A binder for this bacterial SnoaL-like domain-containing protein faces a mixed chemical problem. The site interleaves aromatic and aliphatic side chains with acidic and basic ones, so covering its greasy surface risks burying a charge without a partner. All structures and binding changes here are computational predictions, not measurements.

Target: MALKDTAQELQNLIFSGQLLEGFDKFYHPDVVMQENFEEPRQGKAYNREYEEKFLSSLEGFHGGKVTNLAVDEEKQVVFVESWMDVTIKDVGRVKMGQVAAQQWQDGQIIHERFYHA

Starting binder: SAAAAGAAIVSRRILIRVVVPAIRRALRRVRRAIRDHGEGSPEDREAEGLLNRLFRLLWNFVYPGEKPPGDRSVEEIEAFADSQ

This is the structural model for those sequences.
């Protein structure tokens, strides 16, 4: 399966309410995740804890989508631009946007960097 | 809640940046409740309840692998938020 199709499958899972299923299927056990140039977070299990905490904080989903997905098939890199509009318990309604730069290897993400303001 | 709603895998820093202002608003609410109704009043207890729920939410994003902490003082929570 071409990387574009695999990357799109992940985004379809995420935005259909199957975030953890997509995470479990497509993130490498040793994945590194980071924000801009901040200190990276090592490991799938650690990063899964964050995703679970984020999901448990949600009280509402008002919209969200991938606005652009670009693939460098040769380098196995994917860029995903997306936004979402959610209500976080006790915080209120927030709209967030980001670009995720993903390095893939053998159908799994080994490094992901989020760019945002 | 609505975990099935299709939330993105989102930047942890964005979420921290969203929670910190909410904590600052809650701090002001606690101080106002104490000023207007007294320490230990129902209004104070309600405001401190919200503040501590927000503190734990921030903690969960900063330290996702750790158990949520118990309640902390207004001063301790403010210091934690300021360090983020």
């Amino acid at each position: 399966m071409a990387l574009k199709d695999t990357a799109q499958e992940l985004q379809n899972l995420i935005f259909s309410g199957q975030l953890l299923e997509g995470f479990d299927k497509f993130y490498h056990p040793d994945v590194v995740m980071q924000e801009n140039f901040e200190e990276p977070r090592q490991g799938k299990a650690y990063n899964r804890e964050y995703e679970e905490k984020f999901l448990s904080s949600l009280e509402g989903f008002h919209g969200g989508k991938v606005t652009n997905l670009a693939v460098d098939e040769e380098k196995q890199v994917v860029f995903v631009e997306s936004w979402m509009d959610v209500t976080i318990k006790d915080v209120g309604r927030v709209k967030m946007g980001q670009v995720a730069a993903q390095q893939w290897q053998d159908g799994q993400i080994i490094h992901e960097r989020f760019y945002h303001a | 809640s609505a975990a099935a709603a299709g939330a993105a895998i989102v930047s942890r820093r964005i979420l921290i940046r969203v929670v910190v202002p909410a904590i600052r608003r809650a701090l002001r609410r606690v101080r106002r409740a104490i000023r207007d109704h007294g320490e230990g009043s129902p209004e104070d207890r309600e405001a401190e309840g919200l503040l501590n729920r927000l503190f734990r939410l921030l903690w969960n994003f900063v330290y996702p692998g750790e158990k949520p902490p118990g309640d902390r003082s207004v001063e301790e929570i403010e210091a934690f938020a300021d360090s983020q």

This 84-residue minibinder meets the target through an N-terminal loop, its first two helices and the loop after them. Each round makes substitutions in the reference, the best binder so far, which is initially the starting design.

Q: Is the R13E, L54I variant predicted to bind more strongly than the reference?

A: No, far more weakly. Binder R13, in helix 1, forms a salt bridge with target E38. Glutamate still touches target E35 and H116 but loses that bridge and plausibly repels the nearby acids. In helix 2, isoleucine keeps leucine's contact with target D90. Charge reversal is the likelier culprit, though it is not tested alone.

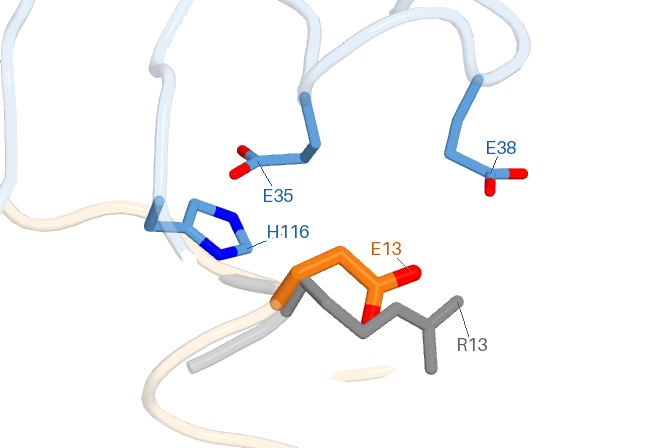
R13E beside target E35, E38 and H116, with the old side chain gray, the new one orange and target residues blue. Each close-up shows one of several predicted models, with close polar atoms joined by dashes; the discussion ignores those that don't recur across predictions.

Q: Could L15M with N60L give the binder a tighter hold?

A: No, the predicted hold is much looser. Methionine in helix 1 keeps target F54 and M96 but trades Y50 for I88. Leucine at 60, in helix 2, still meets target K53, yet binder P64 loses its backbone hydrogen bond to that lysine. Either change could be responsible.

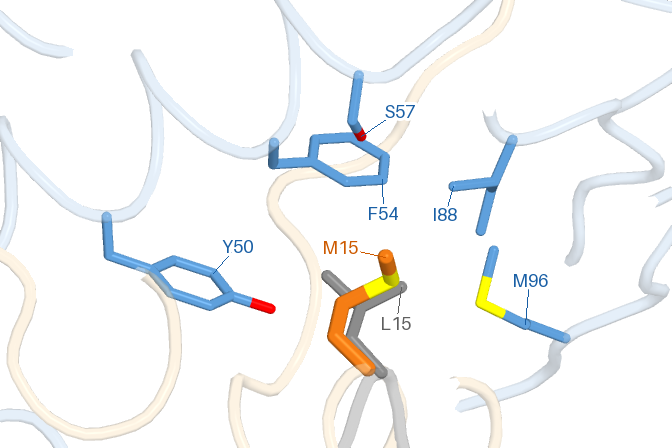
L15M among target Y50, F54, S57, I88 and M96.

Q: Does G49S damage binding?

A: It doesn't; predicted binding is stable. Neither glycine nor serine at this helix 2 position makes lasting contact with the target, which probably explains the indifference. The reference keeps glycine.

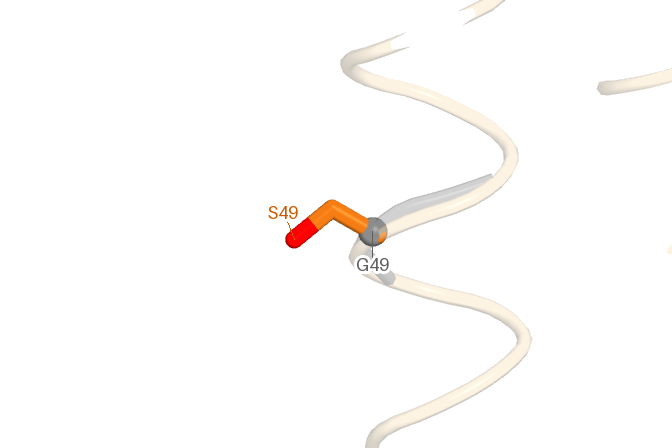
G49S, with no target residue near enough to draw.

Q: How do S1I and V10K affect this binder?

A: It probably underperforms the reference by a wide margin. The variant cannot be placed reliably on the target, so its contacts are unknown. Binder S1 has no regular partner, whereas V10, in the same loop, rests against target F54 and M84 and hydrogen-bonds to Y50 through its backbone. Forcing a charge into that greasy spot is a plausible cause.

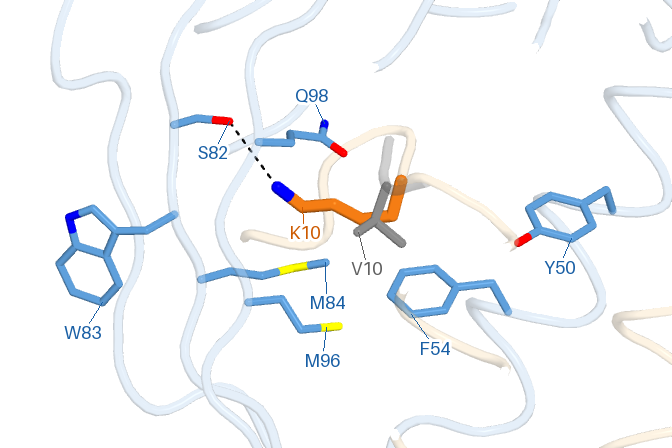
V10K with target Y50, F54, M84 and M96.

Q: Were the binder to carry R53Y, how would it fare?

A: Likely far worse than the reference. Binder R53, in helix 2, forms a salt bridge with target D90; tyrosine touches the aspartate but cannot balance its charge. New contacts elsewhere, with target L58 and V91, apparently fail to compensate.

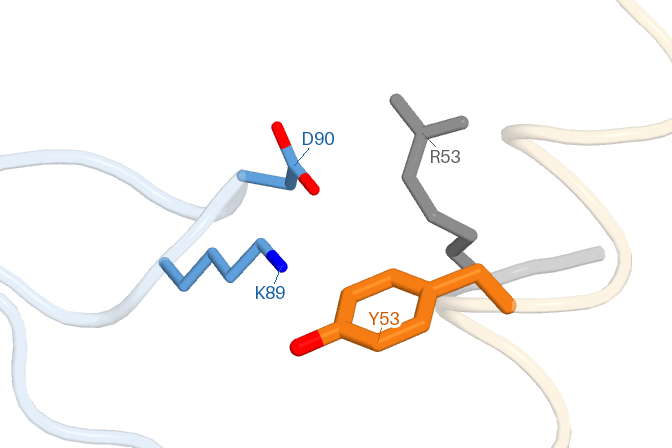
R53Y near target K89 and D90.

Q: Is the I9S, L57V variant expected to be a stronger binder?

A: No, a much weaker one. Binder I9, in the N-terminal loop, nestles among target I14, L19, Y27, E51 and F114. Serine retains only the backbone hydrogen bond to target Q98. Position 57, in helix 2, merely grazes the target before and after, so the emptied pocket is the likelier cause.

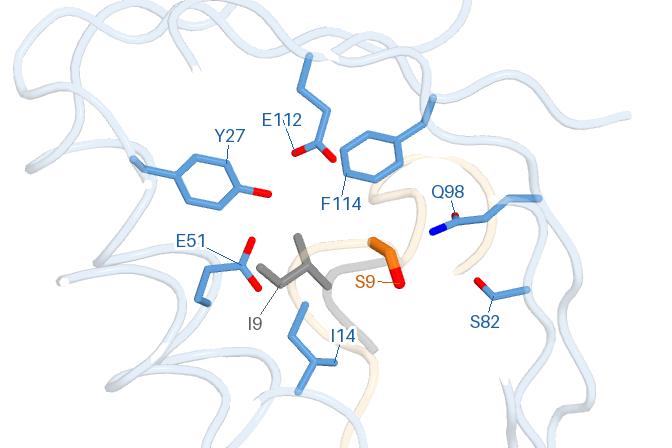
I9S with target I14, Y27, E51, Q98 and F114.

Q: Could V18P with V62M tighten the hold?

A: No, the modelled hold is far looser. Proline keeps target V94 and adds V91, but it lacks an amide hydrogen and may distort helix 1. Methionine at 62, in helix 2, gives up a faint contact with target Y46, while binder F61 loses target Y50. The two effects cannot be separated.

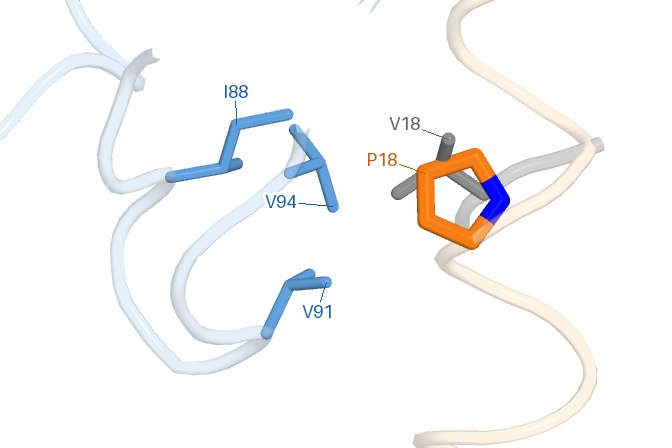
V18P beside target I88, V91 and V94.

Q: Do A4N and A8G harm binding?

A: They don't; predicted binding improves. Both sit in the N-terminal loop. Asparagine reaches target L55, where alanine had no partner. Glycine exchanges alanine's contact with target F15 for light brushes with I14, F15, L19, F54 and M84, perhaps letting the loop settle better. The credit belongs to the pair, which enters the reference.

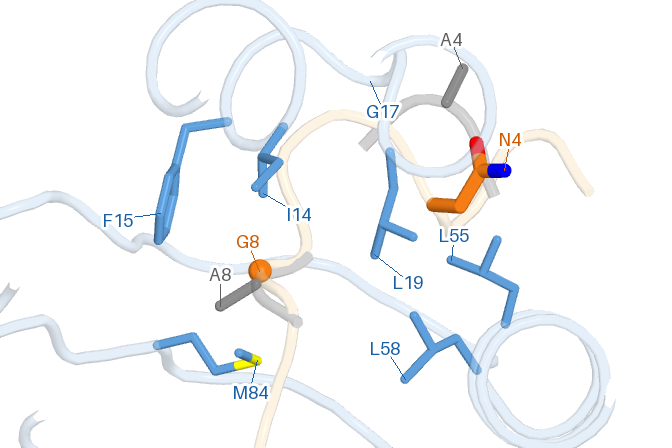
A8G and A4N with target I14, F15, L19, L55 and M84.

Q: What does G8S do to this binder?

A: It probably underperforms the reference. Serine makes firmer contact with target F15 and M84 than glycine does, but more contact need not help. A hydroxyl may be unwelcome among these nonpolar groups, or the loop may need glycine's freedom.

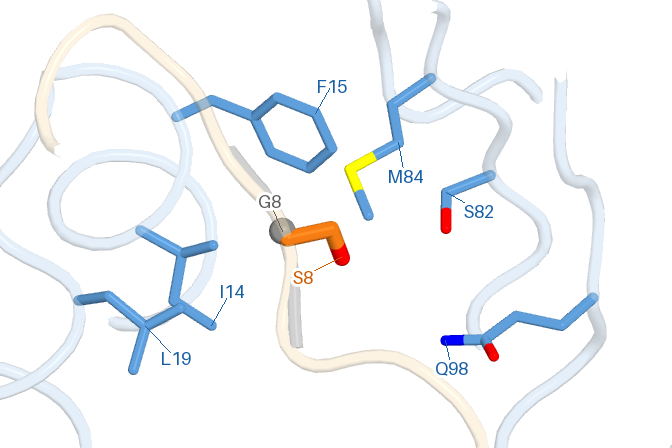
G8S near target I14, F15, L19 and M84.

Q: How would the binder fare with I14F and R17E?

A: Likely on par with the reference. In helix 1, phenylalanine keeps target M96 and H116 and adds a backbone hydrogen bond to H116. Glutamate loses arginine's hydrogen bonds to target H116 and the A117 backbone. Gain and loss may cancel, or both may be minor. Neither substitution is kept.

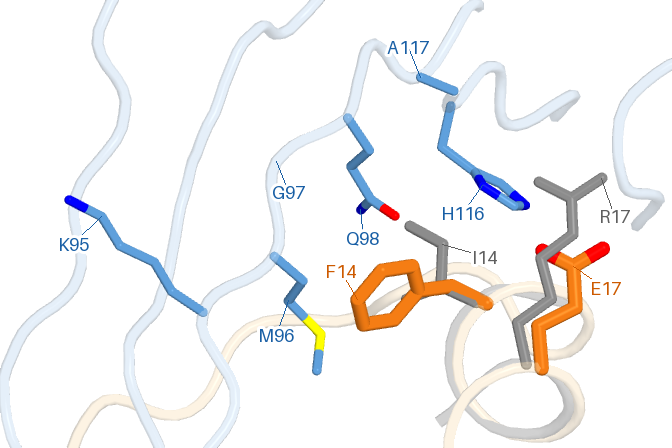
I14F and R17E with target M96, H116 and A117.

Q: Is the I9M, I14V variant predicted to bind more strongly?

A: No, more weakly. Methionine occupies much the same pocket as isoleucine, gaining target F23 but losing F114. Valine still meets target M96 and H116 with less bulk. Either may fit less snugly, but the contacts do not settle which.

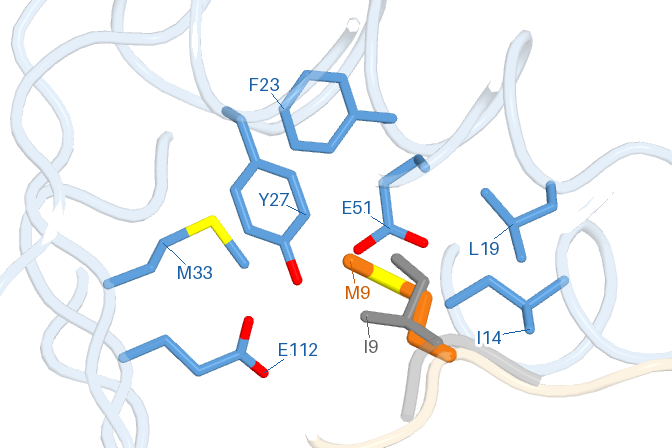
I9M among target I14, L19, F23, Y27 and E51.

Q: Could A7V with L54K give a tighter hold?

A: No, a looser hold is expected. Valine extends the loop's reach from target F54 to L58 and F61. Lysine touches target D90, as leucine did, without forming a salt bridge, and binder L50 loses its contact with D90. That disturbance may outweigh the added packing, although valine could also crowd the loop.

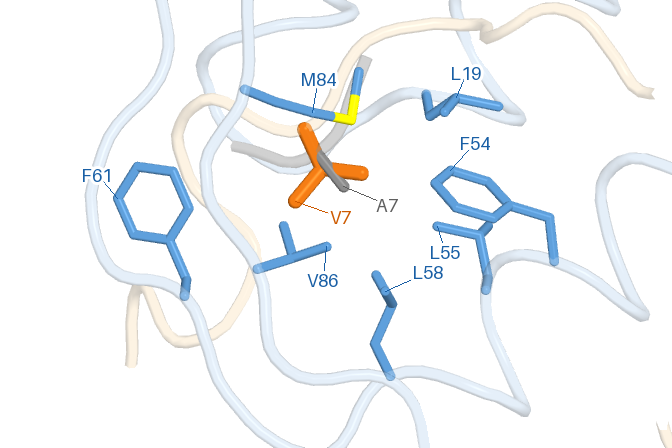
A7V beside target F54, L58 and F61.

Q: Does R12W damage binding?

A: It doesn't; computed binding improves. Binder R12, at the start of helix 1, lies close to the like charge of target R41. Tryptophan keeps the backbone hydrogen bonds to target E35 and Y50 and spreads its ring over M33, Q34, E35, R41, Y50 and F114. The backbones of binder F61 and V62 now hydrogen-bond to R41 as well. Relieved repulsion and broader packing probably both contribute. W12 joins the reference.

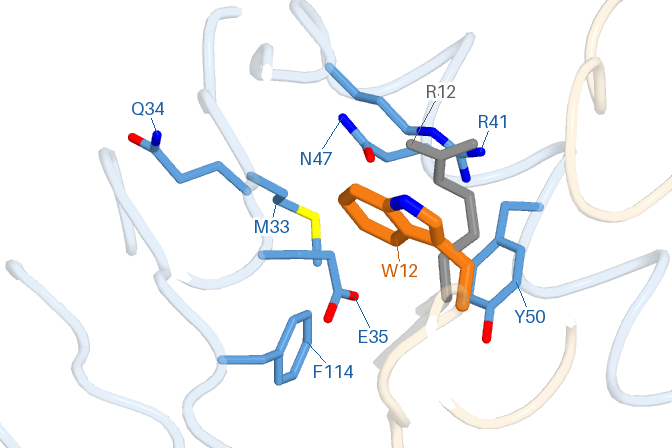
R12W with target M33, Q34, E35, R41, Y50 and F114.

Q: How do N60L and V62I affect this binder?

A: It probably falls far below the reference. Leucine still touches target K53, but isoleucine loses valine's backbone hydrogen bond to target R41, and binder P64 also parts from R41. The end of helix 2 seems to shift. N60L has now appeared in two large predicted losses, though never alone.

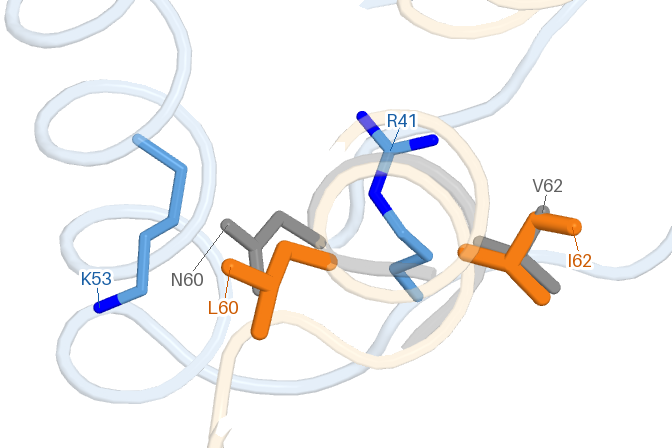
V62I and N60L near target R41 and K53.

Q: Were the binder to carry I14L and V18A, how would it fare?

A: Likely better than the reference. Leucine keeps target M96 and H116, and alanine keeps V94, so the contacts do not explain the gain. Both residues favor a helix more than the beta-branched ones they replace, which may steady helix 1. The pair is carried forward.

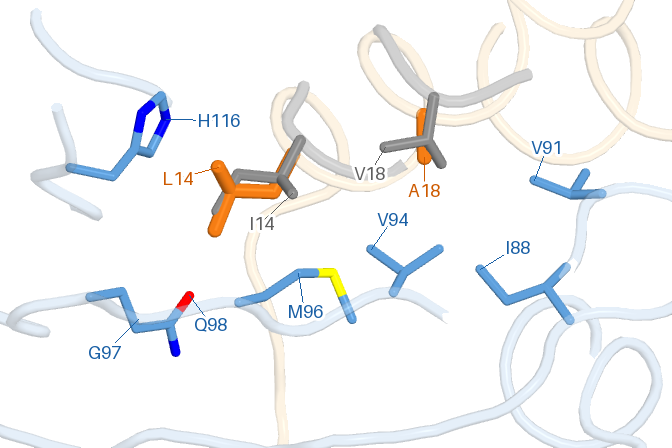
I14L and V18A with target V94, M96 and H116.

Q: Is the W12Q variant a stronger binder in the model?

A: No, a weaker one. Glutamine preserves the backbone hydrogen bonds and adds a hydrogen bond to target R41, but lets go of M33, Q34 and F114. Binder F61 and V62 lose their bonds to R41. Since glutamine is also uncharged, tryptophan's advantage seems to involve its large ring as well as its neutrality.

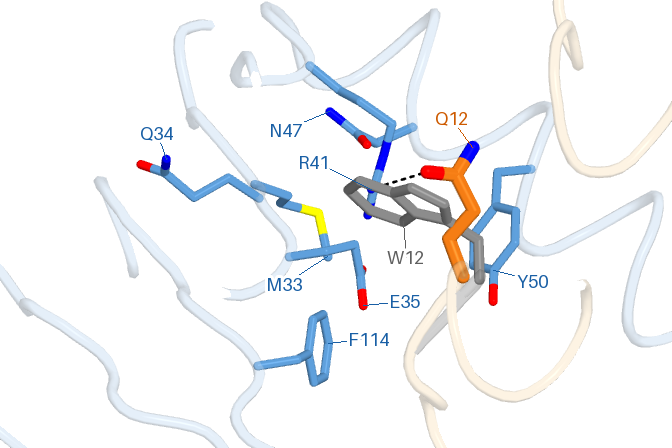
W12Q with target M33, Q34, E35, R41, Y50 and F114.

Q: Could R13T with L14F strengthen the hold?

A: No, the predicted hold is much looser. Threonine hydrogen-bonds to target E35 and E38 but forfeits the salt bridge. Phenylalanine moves from target H116 toward V94 and K95, keeping M96, and binder V10 loses its backbone bond to target Y50. Phenylalanine was tolerated here earlier alongside R17E, so suspicion falls mainly on losing R13.

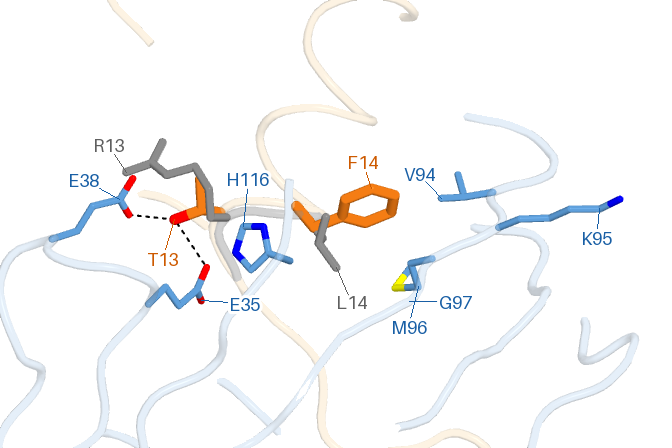
R13T and L14F with target E35, E38, V94, K95, M96 and H116.

Q: Do R17N and R53H impair binding?

A: They do; predicted binding suffers badly. Asparagine loses arginine's hydrogen bond to the target A117 backbone. Histidine, usually uncharged, offers target D90 a hydrogen bond in place of the salt bridge. Given the large drop with R53Y alone, position 53 is the likelier source.

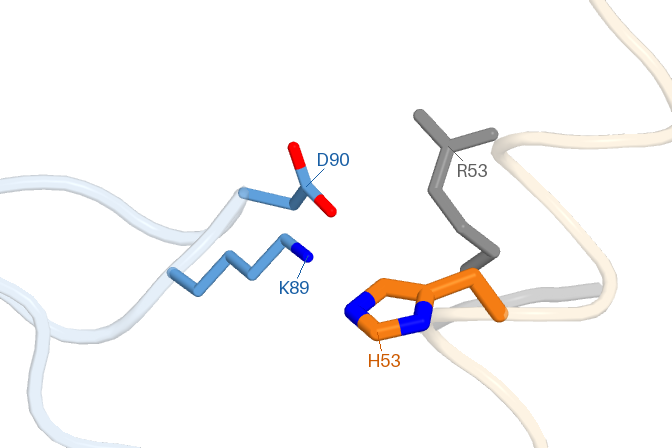
R53H near target K89 and D90.

Q: What effect does A22K have on this binder?

A: It probably matches the reference. Both alanine and lysine touch target V91 from helix 1, and lysine's charged tip may simply point into solvent. The reference keeps alanine.

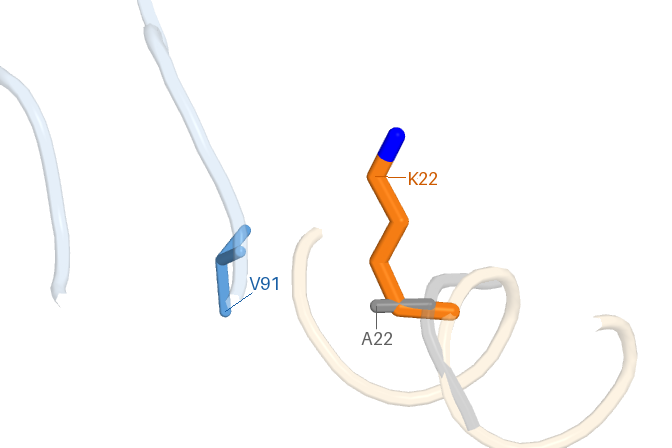
A22K beside target V91.

The best design overall carries A4N, A8G, R12W, I14L and V18A. Its modelled interface is confident, and it is predicted to bind far better than the starting design.

Final binder: SAANAGAGIVSWRLLIRAVVPAIRRALRRVRRAIRDHGEGSPEDREAEGLLNRLFRLLWNFVYPGEKPPGDRSVEEIEAFADSQ

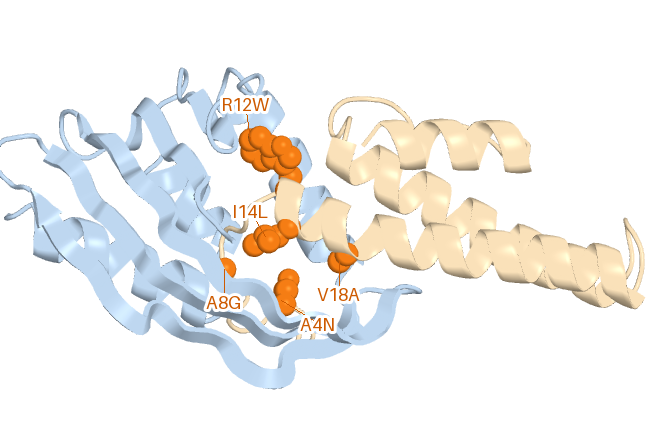
The final complex, with the target pale blue, the binder pale orange and side chains that differ from the start as orange spheres.

For this target, the predictions favor a binder loop with isoleucine at 9 and valine at 10 against nonpolar surface, and backbone hydrogen bonds to target Y50 and Q98. Glycine at 8 is preferred to serine, and works together with asparagine at 4. In helix 1 they favor tryptophan at 12 beside target R41 and Y50, leucine at 15 against Y50, F54 and M96, and the pairing of leucine at 14 with alanine at 18. Arginines at binder 13 and 53 supply salt bridges to target E38 and D90, with the clearest evidence at 53. Binder positions 22 and 49 tolerate the changes tried.

The predictions argue against trading those salt bridges for neutral contacts or placing a positive charge at binder 12. Less certainly, because these substitutions come in pairs, they discourage polar side chains at 9 and 10, proline at 18, and disturbing binder N60 and V62 near target K53 and R41.